User: A phenylalanine sits on a helix beside an open strand edge in this target, a bacterial transcriptional regulator of the AsnC family. How does a 67-residue minibinder meet that site?

Target: MAAEKKEIDEIDRKIILDLQEDARRPYKDIAAKLAISEGTVKNRVTRLLQRGVLKLEARVDPFALPHKIPAIVGVNLKDRNHDEIMRQIEKIPEVTGVWNASGHFDLFFEIMVDSLDELNEILFKKDLKAIGGISYTETFIILSSTTKYFKLS

Starting binder: DEEREEELKEILEIAEELIEYLRENEDSDDEDVKDPYLSIKVEFDDDDDKITLRFRILGKDYEIVVN

The predicted pose of the binder on its target:
């Protein structure tokens, strides 16, 4: 059988969609909309959070903050040890997301820094150098975004 | 070593000024900025003994090699 998946049913899906509109929506309002008990909504949300299917978190618009520089970094690896290197990159405080992806790069990570000096410390002086196993990076400075909010770092 | 560190700082200052300009003038019709782009690339050699930094700022290329 193929890889294990975390199933959601149609009720779970509707709850997730409601919370995507407003993560602070009271469970009683969701319950009324779906014609189920508030207890059912609470139990479903708790299960989704515990299983890691759903995450509720605050995010910020970096372009509304002074001095924040959001960027995406493409990474090519010397070997095919994606999982270990992804775990190490995830530990970097300024990193706000990491992806294994198909294409020209082996990994991408999302980062938000206070200066290009800080970025260079991460890219070649400290963090990535200490991790090792990286052959190449290319950094894409994000100049604007229409819908993307970031974790504050 | 120290000369290369100072060169890197100067390049980064130019790049940060460019980023600020592009963000502040996103809605302007500045036709004088014909190819305003920035790239930052880092290459590690096989032994991690040599690191090559490449920047492209407003069509001009910079390279710094750290051994």
């Amino acid at each position: 059988m193929a890889a294990e998946k975390k199933e959601i049913d149609e009720i779970d899906r509707k709850i997730i969609l409601d919370l995507q509109e407003d993560a602070r929506r009271p469970y009683k309002d969701i319950a009324a909309k779906l014609a189920i008990s508030e207890g059912t909504v609470k139990n479903r949300v708790t299960r989704l959070l515990q299983r890691g299917v759903l995450k509720l978190e605050a995010r910020v618009d970096p372009f509304a903050l002074p001095h924040k520089i959001p960027a995406i970094v493409g990474v090519n690896l010397k070997d095919r040890n994606h999982d270990e290197i992804m775990r190490q990159i995830e530990k970097i405080p300024e990193v706000t997301g990491v992806w294994n992806a198909s294409g020209h790069f082996d990994l991408f990570f999302e980062i938000m820094v206070d200066s290009l000096d800080e970025l260079n410390e991460i890219l070649f002086k400290k963090d990535l150098k200490a991790i090792g196993g990286i052959s190449y990076t290319e950094t894409f400075i994000i100049l604007s975004s229409t819908t993307k909010y970031f974790k504050l770092s | 070593d120290e000369e290369r560190e100072e060169e890197l700082k100067e390049i980064l200052e130019i790049a940060e000024e460019l980023i600020e300009y592009l963000r502040e003038n996103e809605d302007s019709d500045d036709e004088d900025v014909k190819d305003p782009y920035l790239s930052i690339k880092v290459e590690f050699d096989d032994d991690d003994d040599k690191i090559t930094l490449r920047f492209r700022i407003l069509g001009k290329d910079y390279e710094i090699v750290v051994n």

Expert: The binder's first strand pairs with target S135 to T139, its first helix lies across target L116 and I141, and both its first and second strands reach that phenylalanine, F124. Every structure and outcome here is computed, so all statements about binding are predictions.

User: Trial 1 is L12F+I40F+D46E. Binder L12 lies against target L116, D117 and N120, I40 pairs with target T139, and D46 grazes target K78. What happens?

Expert: The variant is inferior to the start by the score. F12 trades target D117 for F124, F40 adds target I141, and E46 finds no steady partner. The rings may be too bulky, though no edit can be blamed alone.

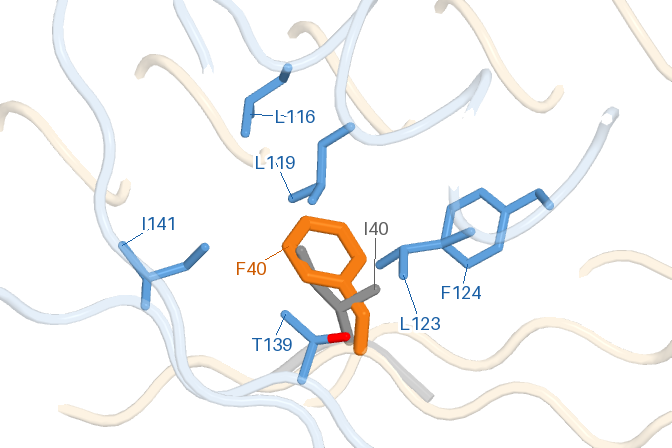
I40F near target T139 and I141, with the old side chain gray, the new one orange and target residues blue. These views use one predicted model apiece and draw its polar contacts as dashes; the description keeps to bonds found in a majority of the models.

User: Trial 2 is E5L+I40L. Binder E5 forms a salt bridge with target K125, and I40 rests on target T139.

Expert: This pair is predicted to be strongly deleterious, and no reliable binding mode emerges. Leucine cannot form the salt bridge and generally suits strands less than isoleucine does; either could matter.

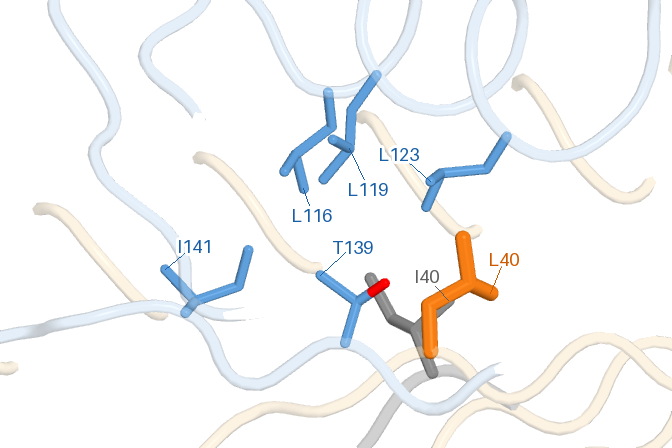
I40L near target L116, T139 and I141.

User: What about trial 3, L38F+F44W? Binder L38 brushes target I141, while F44 sits among target F124, I134 and S135.

Expert: By the score it is inferior, and its placement is too uncertain to read contacts. Both side chains grow, so crowding is possible.

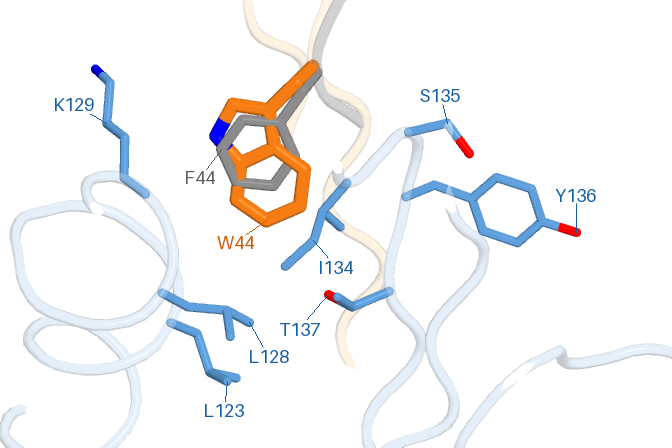
F44W near target K129, I134 and S135.

User: Trial 4 is A15R+R23E+D48F. Binder A15 grazes target L116, R23 touches target F63 and hydrogen-bonds to the backbone of target K68 and I142, and D48 pairs with target K78.

Expert: It is far inferior by the score, with no dependable pose. Glutamate cannot donate arginine's hydrogen bonds, phenylalanine cannot form a salt bridge, and R15 needs much more room than alanine. Any of these may contribute.

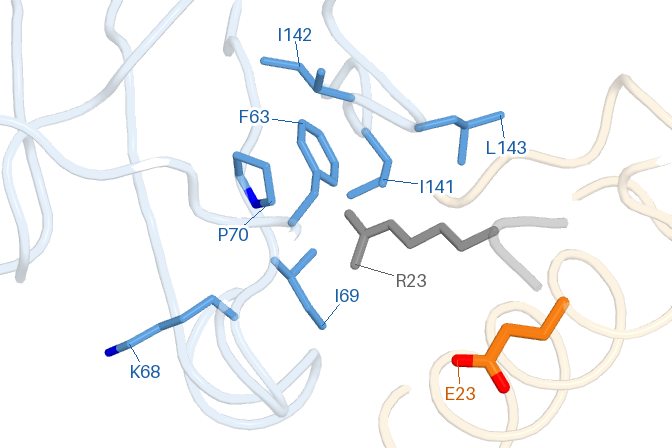
R23E near target F63, K68 and I142, with the variant laid onto the earlier design's pose.

User: Trial 5 is S39I+K41R+V42A, all in the first strand. Binder S39 has no steady partner, K41 lies on target Y136 and E138, and V42 pairs with the backbone of target T137.

Expert: These edits are predicted to be beneficial and are carried forward into the best design so far. R41 hydrogen-bonds to target Y136 and forms a salt bridge with E138, which I39 brushes. A42 keeps the backbone pairing and now touches target F124, while binder F44 gains target T137. Arginine's broad charged tip may bridge its partners better, and alanine may let the strand settle closer, but their shares are unresolved.

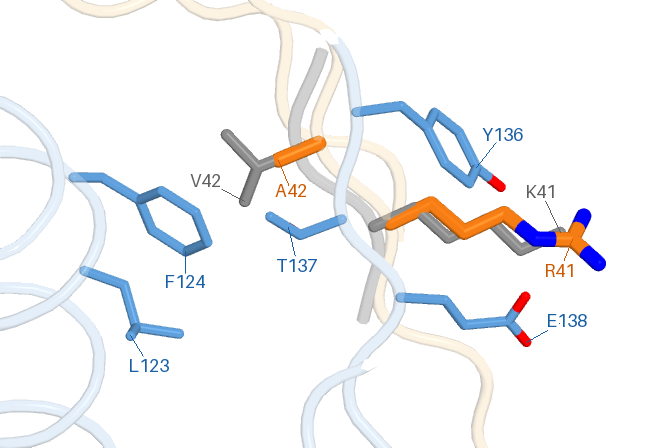
K41R and V42A near target F124, Y136, T137 and E138.

User: Trial 6 is E16M+R41Y+L53F. Binder E16 hydrogen-bonds to the backbone of target L116, R41 holds target Y136 and E138, and L53 touches target F124.

Expert: Against the best design so far, this is inferior by the score. M16 touches target I69 and L116 without the hydrogen bond, Y41 keeps only its packing with target Y136, and F53 stays on target F124. The lost polar bonds are a plausible cause.

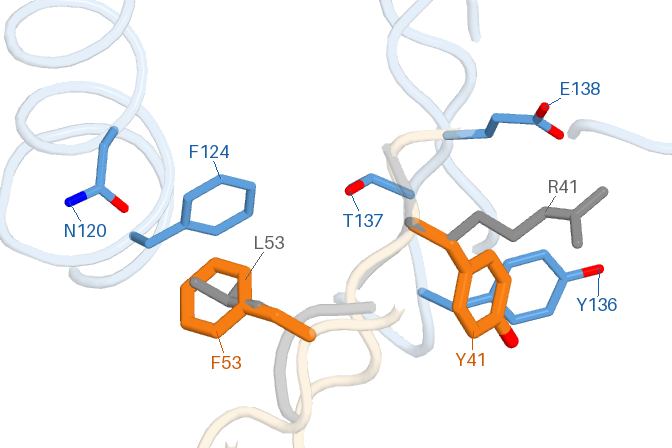
R41Y and L53F near target F124, Y136 and E138.

User: And trial 7, L53I+N67V? Binder L53 meets target F124, and the backbone of N67 hydrogen-bonds to target K129.

Expert: The change is predicted to be neutral and is not kept. I53 still meets target F124, while V67 only skims target K129. A similar-sized hydrophobe seems acceptable at 53, and the terminal hydrogen bond looks dispensable.

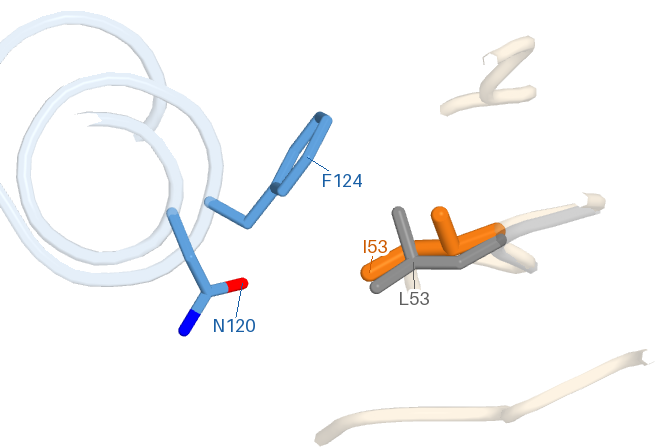
L53I near target N120 and F124.

User: Trial 8 is E16L+R23L+L53W. Binder E16 and R23 hydrogen-bond to the target backbone, at L116 and at K68 and I142 respectively, and L53 rests on target F124.

Expert: The set is predicted to be deleterious. L16 hardly reaches target L116, L23 retains target F63 and L143 but no hydrogen bonds, and W53 remains on target F124. Exposed backbone probably favors polar partners, although the large tryptophan could also cost something.

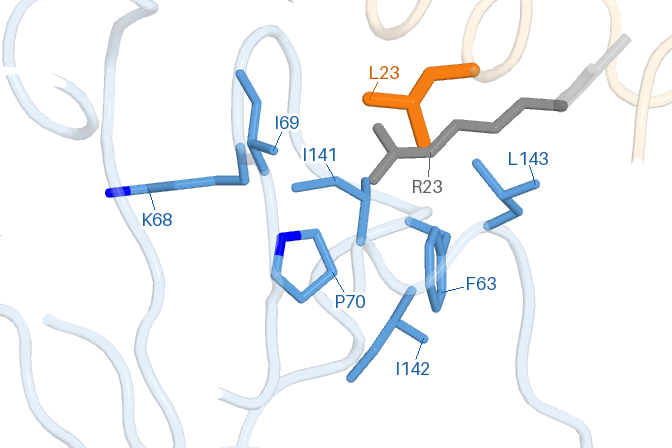
R23L near target F63, K68, I142 and L143.

User: Trial 9 is L12F+I40V. Binder L12 touches target L116 and N120, and I40 covers target T139 and I141.

Expert: The score places it as far inferior. F12 adds target D117. V40 keeps the backbone pairing and touches target F124, but its side chain leaves T139 and I141, and binder R41 loses its hydrogen bond to target Y136. Isoleucine's length and shape may both matter, though no replacement is tested alone.

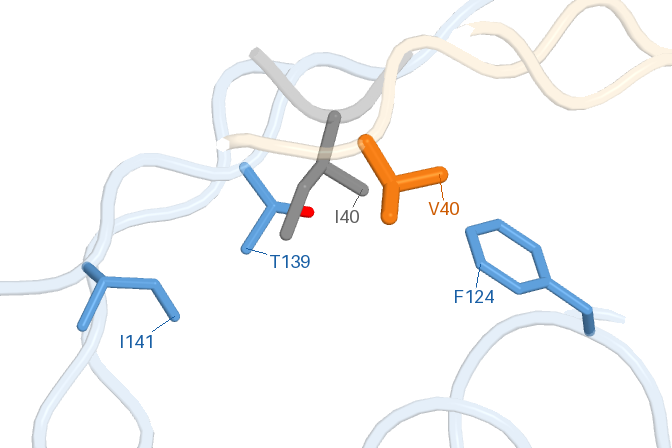
I40V near target F124, T139 and I141.

User: How does trial 10, F44E+I51Y, fare? Binder F44 nestles among target F124, I134, S135 and T137, and I51 touches target F124 and K129.

Expert: It is predicted to be strongly deleterious. E44 forms a salt bridge with target K78 and stays on S135, but leaves the other partners. Y51 keeps target F124 and hydrogen-bonds to the backbone of I134. New polar bonds apparently cannot make up for the ring's hydrophobic packing.

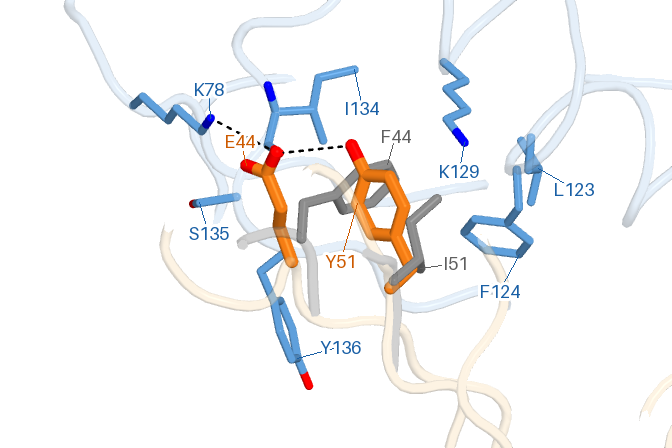
F44E and I51Y near target K78, F124, I134 and S135.

User: Trial 11 is L22R+A42V. Binder L22 lies on target L143, and A42 touches target F124 while pairing with T137.

Expert: This variant is far inferior by the score. R22 scarcely meets target L143. V42 keeps the pairing but loses target F124, and binder F44 loses target T137, reversing gains from trial 5. That supports a small residue at 42, though putting a charge beside the target's leucine may also hurt.

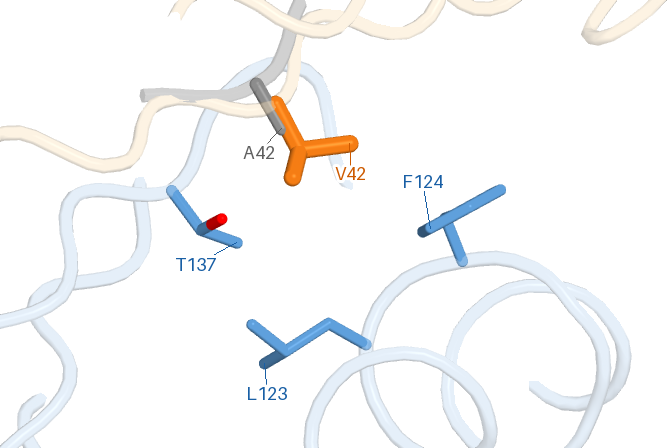
A42V near target L123, F124 and T137.

User: Trial 12 is L18A+D46E. Binder L18 has no steady target contact, and the backbone of D46 hydrogen-bonds to target K78.

Expert: The pair is superior by the score, so both edits join the best design so far. E46 forms a salt bridge with target K78, touches G132 and hydrogen-bonds to the backbone of G133. Binder D48 gives up target K78, while D49 pairs with target K129. Glutamate's extra reach may help, but it found no steady partner in trial 1, so context matters. A18 still has no target contact, and any effect is presumably indirect.

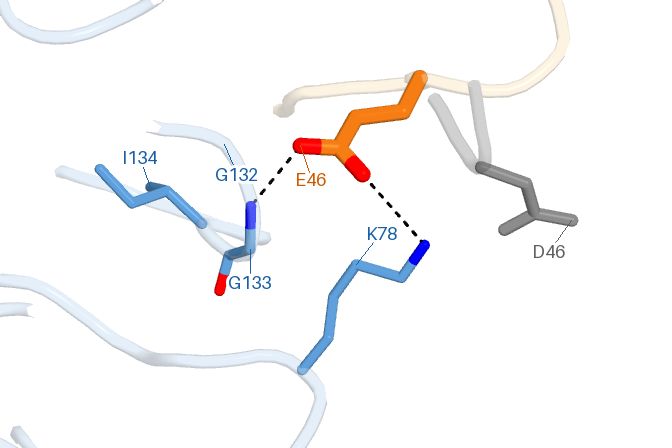
D46E near target K78, G132 and G133, with the old binder laid onto the new pose.

User: Trial 13 is L8N+L38A. Binder L8 just reaches target N120, and L38 just reaches target I141.

Expert: A strongly deleterious effect is predicted, with no trustworthy pose. Such light contacts do not explain it; perhaps these leucines support the binder's own fold.

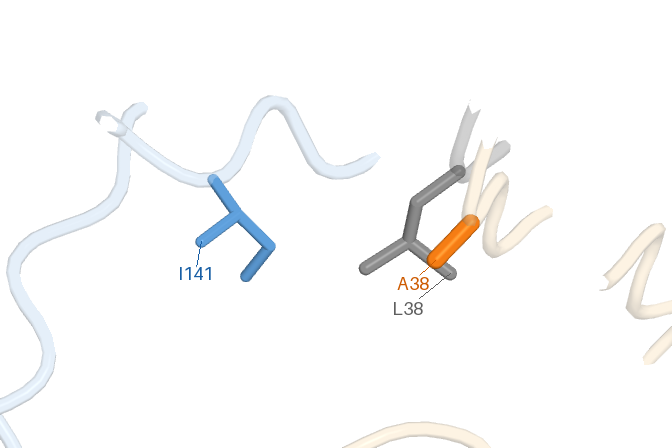
L38A near target I141.

User: Trial 14 is L38G+L53E. Binder L38 brushes target I141, and L53 sits against target F124.

Expert: The result is inferior by the score. The backbone of G38 hydrogen-bonds to target E138, and E53 bonds to target N120 while still touching F124. However, binder I40 loses target I141, and R41 loses its hydrogen bond to target Y136. Glycine may loosen the strand, and a charge probably suits the aromatic patch poorly.

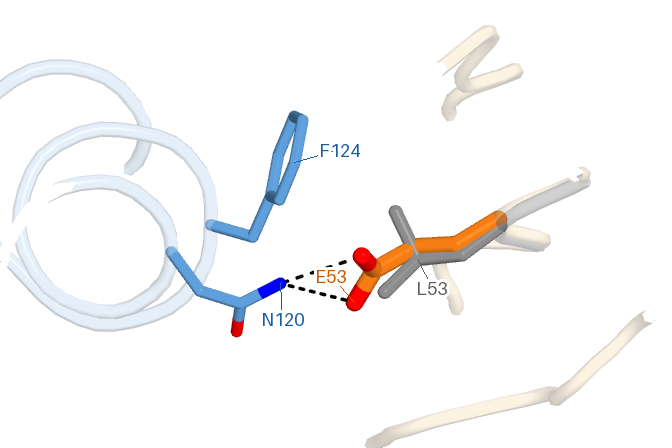
L53E near target N120 and F124.

User: What of trial 15, K9Q+D61L? Neither binder residue has a steady target contact.

Expert: It is level by the score and is not carried forward. Q9 gains a hydrogen bond to target D117, and L61 remains without a partner. A bond at the rim probably offers little over bonding to water.

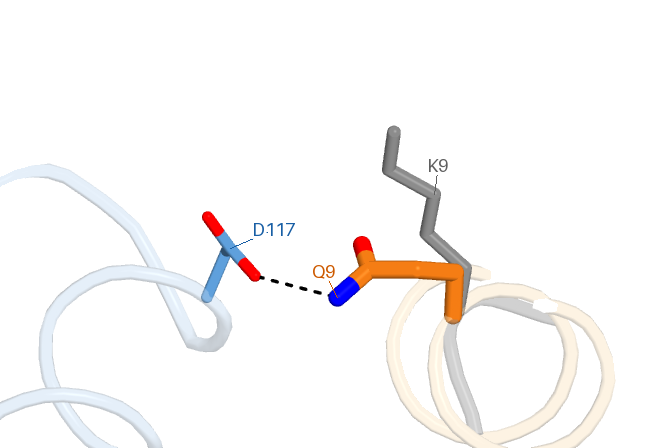
K9Q near target D117.

User: Trial 16 is L12R+D49E. Binder L12 rests on target L116 and N120, and D49 forms a salt bridge with target K129.

Expert: These edits are predicted to be deleterious. R12 keeps its neighbors and adds a salt bridge with target D117, but E49 only grazes target K129. Binder I19 also loses target I69, and E46 loses target G132. Like phenylalanine, arginine may be too large at 12, though the lost bridge at 49 could equally be responsible.

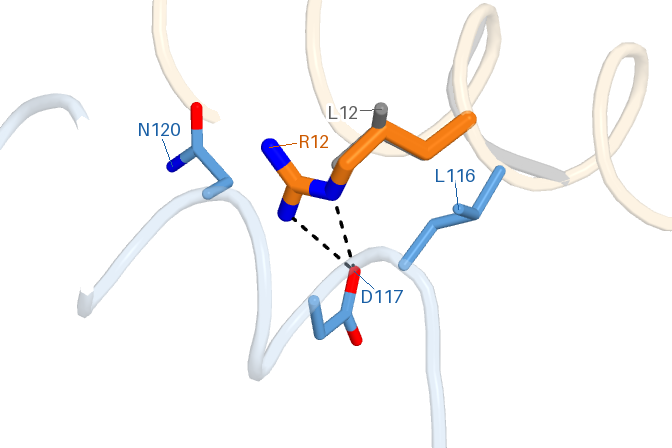
L12R near target L116, D117 and N120.

User: Which design is best overall?

Expert: The one from trial 12, carrying L18A+S39I+K41R+V42A+D46E. It is far superior to the start by the score, and its interface is confidently predicted.

Final binder: DEEREEELKEILEIAEEAIEYLRENEDSDDEDVKDPYLIIRAEFDEDDDKITLRFRILGKDYEIVVN

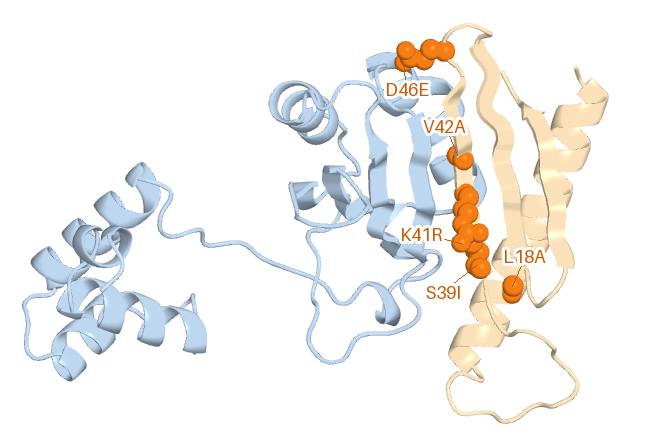
The final complex, with the target pale blue, the binder pale orange and side chains that differ from the start as orange spheres.

User: So what does this target want from a binder?

Expert: The predictions favor a strand paired with target S135, T137 and T139. Along it, they favor isoleucine at binder 40, arginine at 41 for target Y136 and E138, alanine at 42 and phenylalanine at 44. Binder A42, F44, I51 and leucine or isoleucine at 53 surround target F124.

On the binder's helix, they favor aliphatic L12, I19 and L22 against target L116, I141 and L143, with E16 and R23 bonding to the target backbone. Acidic side chains at binder 5, 46 and 49 meet target K125, K78 and K129.

They disfavor larger residues at binder 12, charges at 22, 44 or 53, hydrophobes at 16 or 23, and replacing L8 or L38. Because the edits come in groups, each single-position preference remains an inference.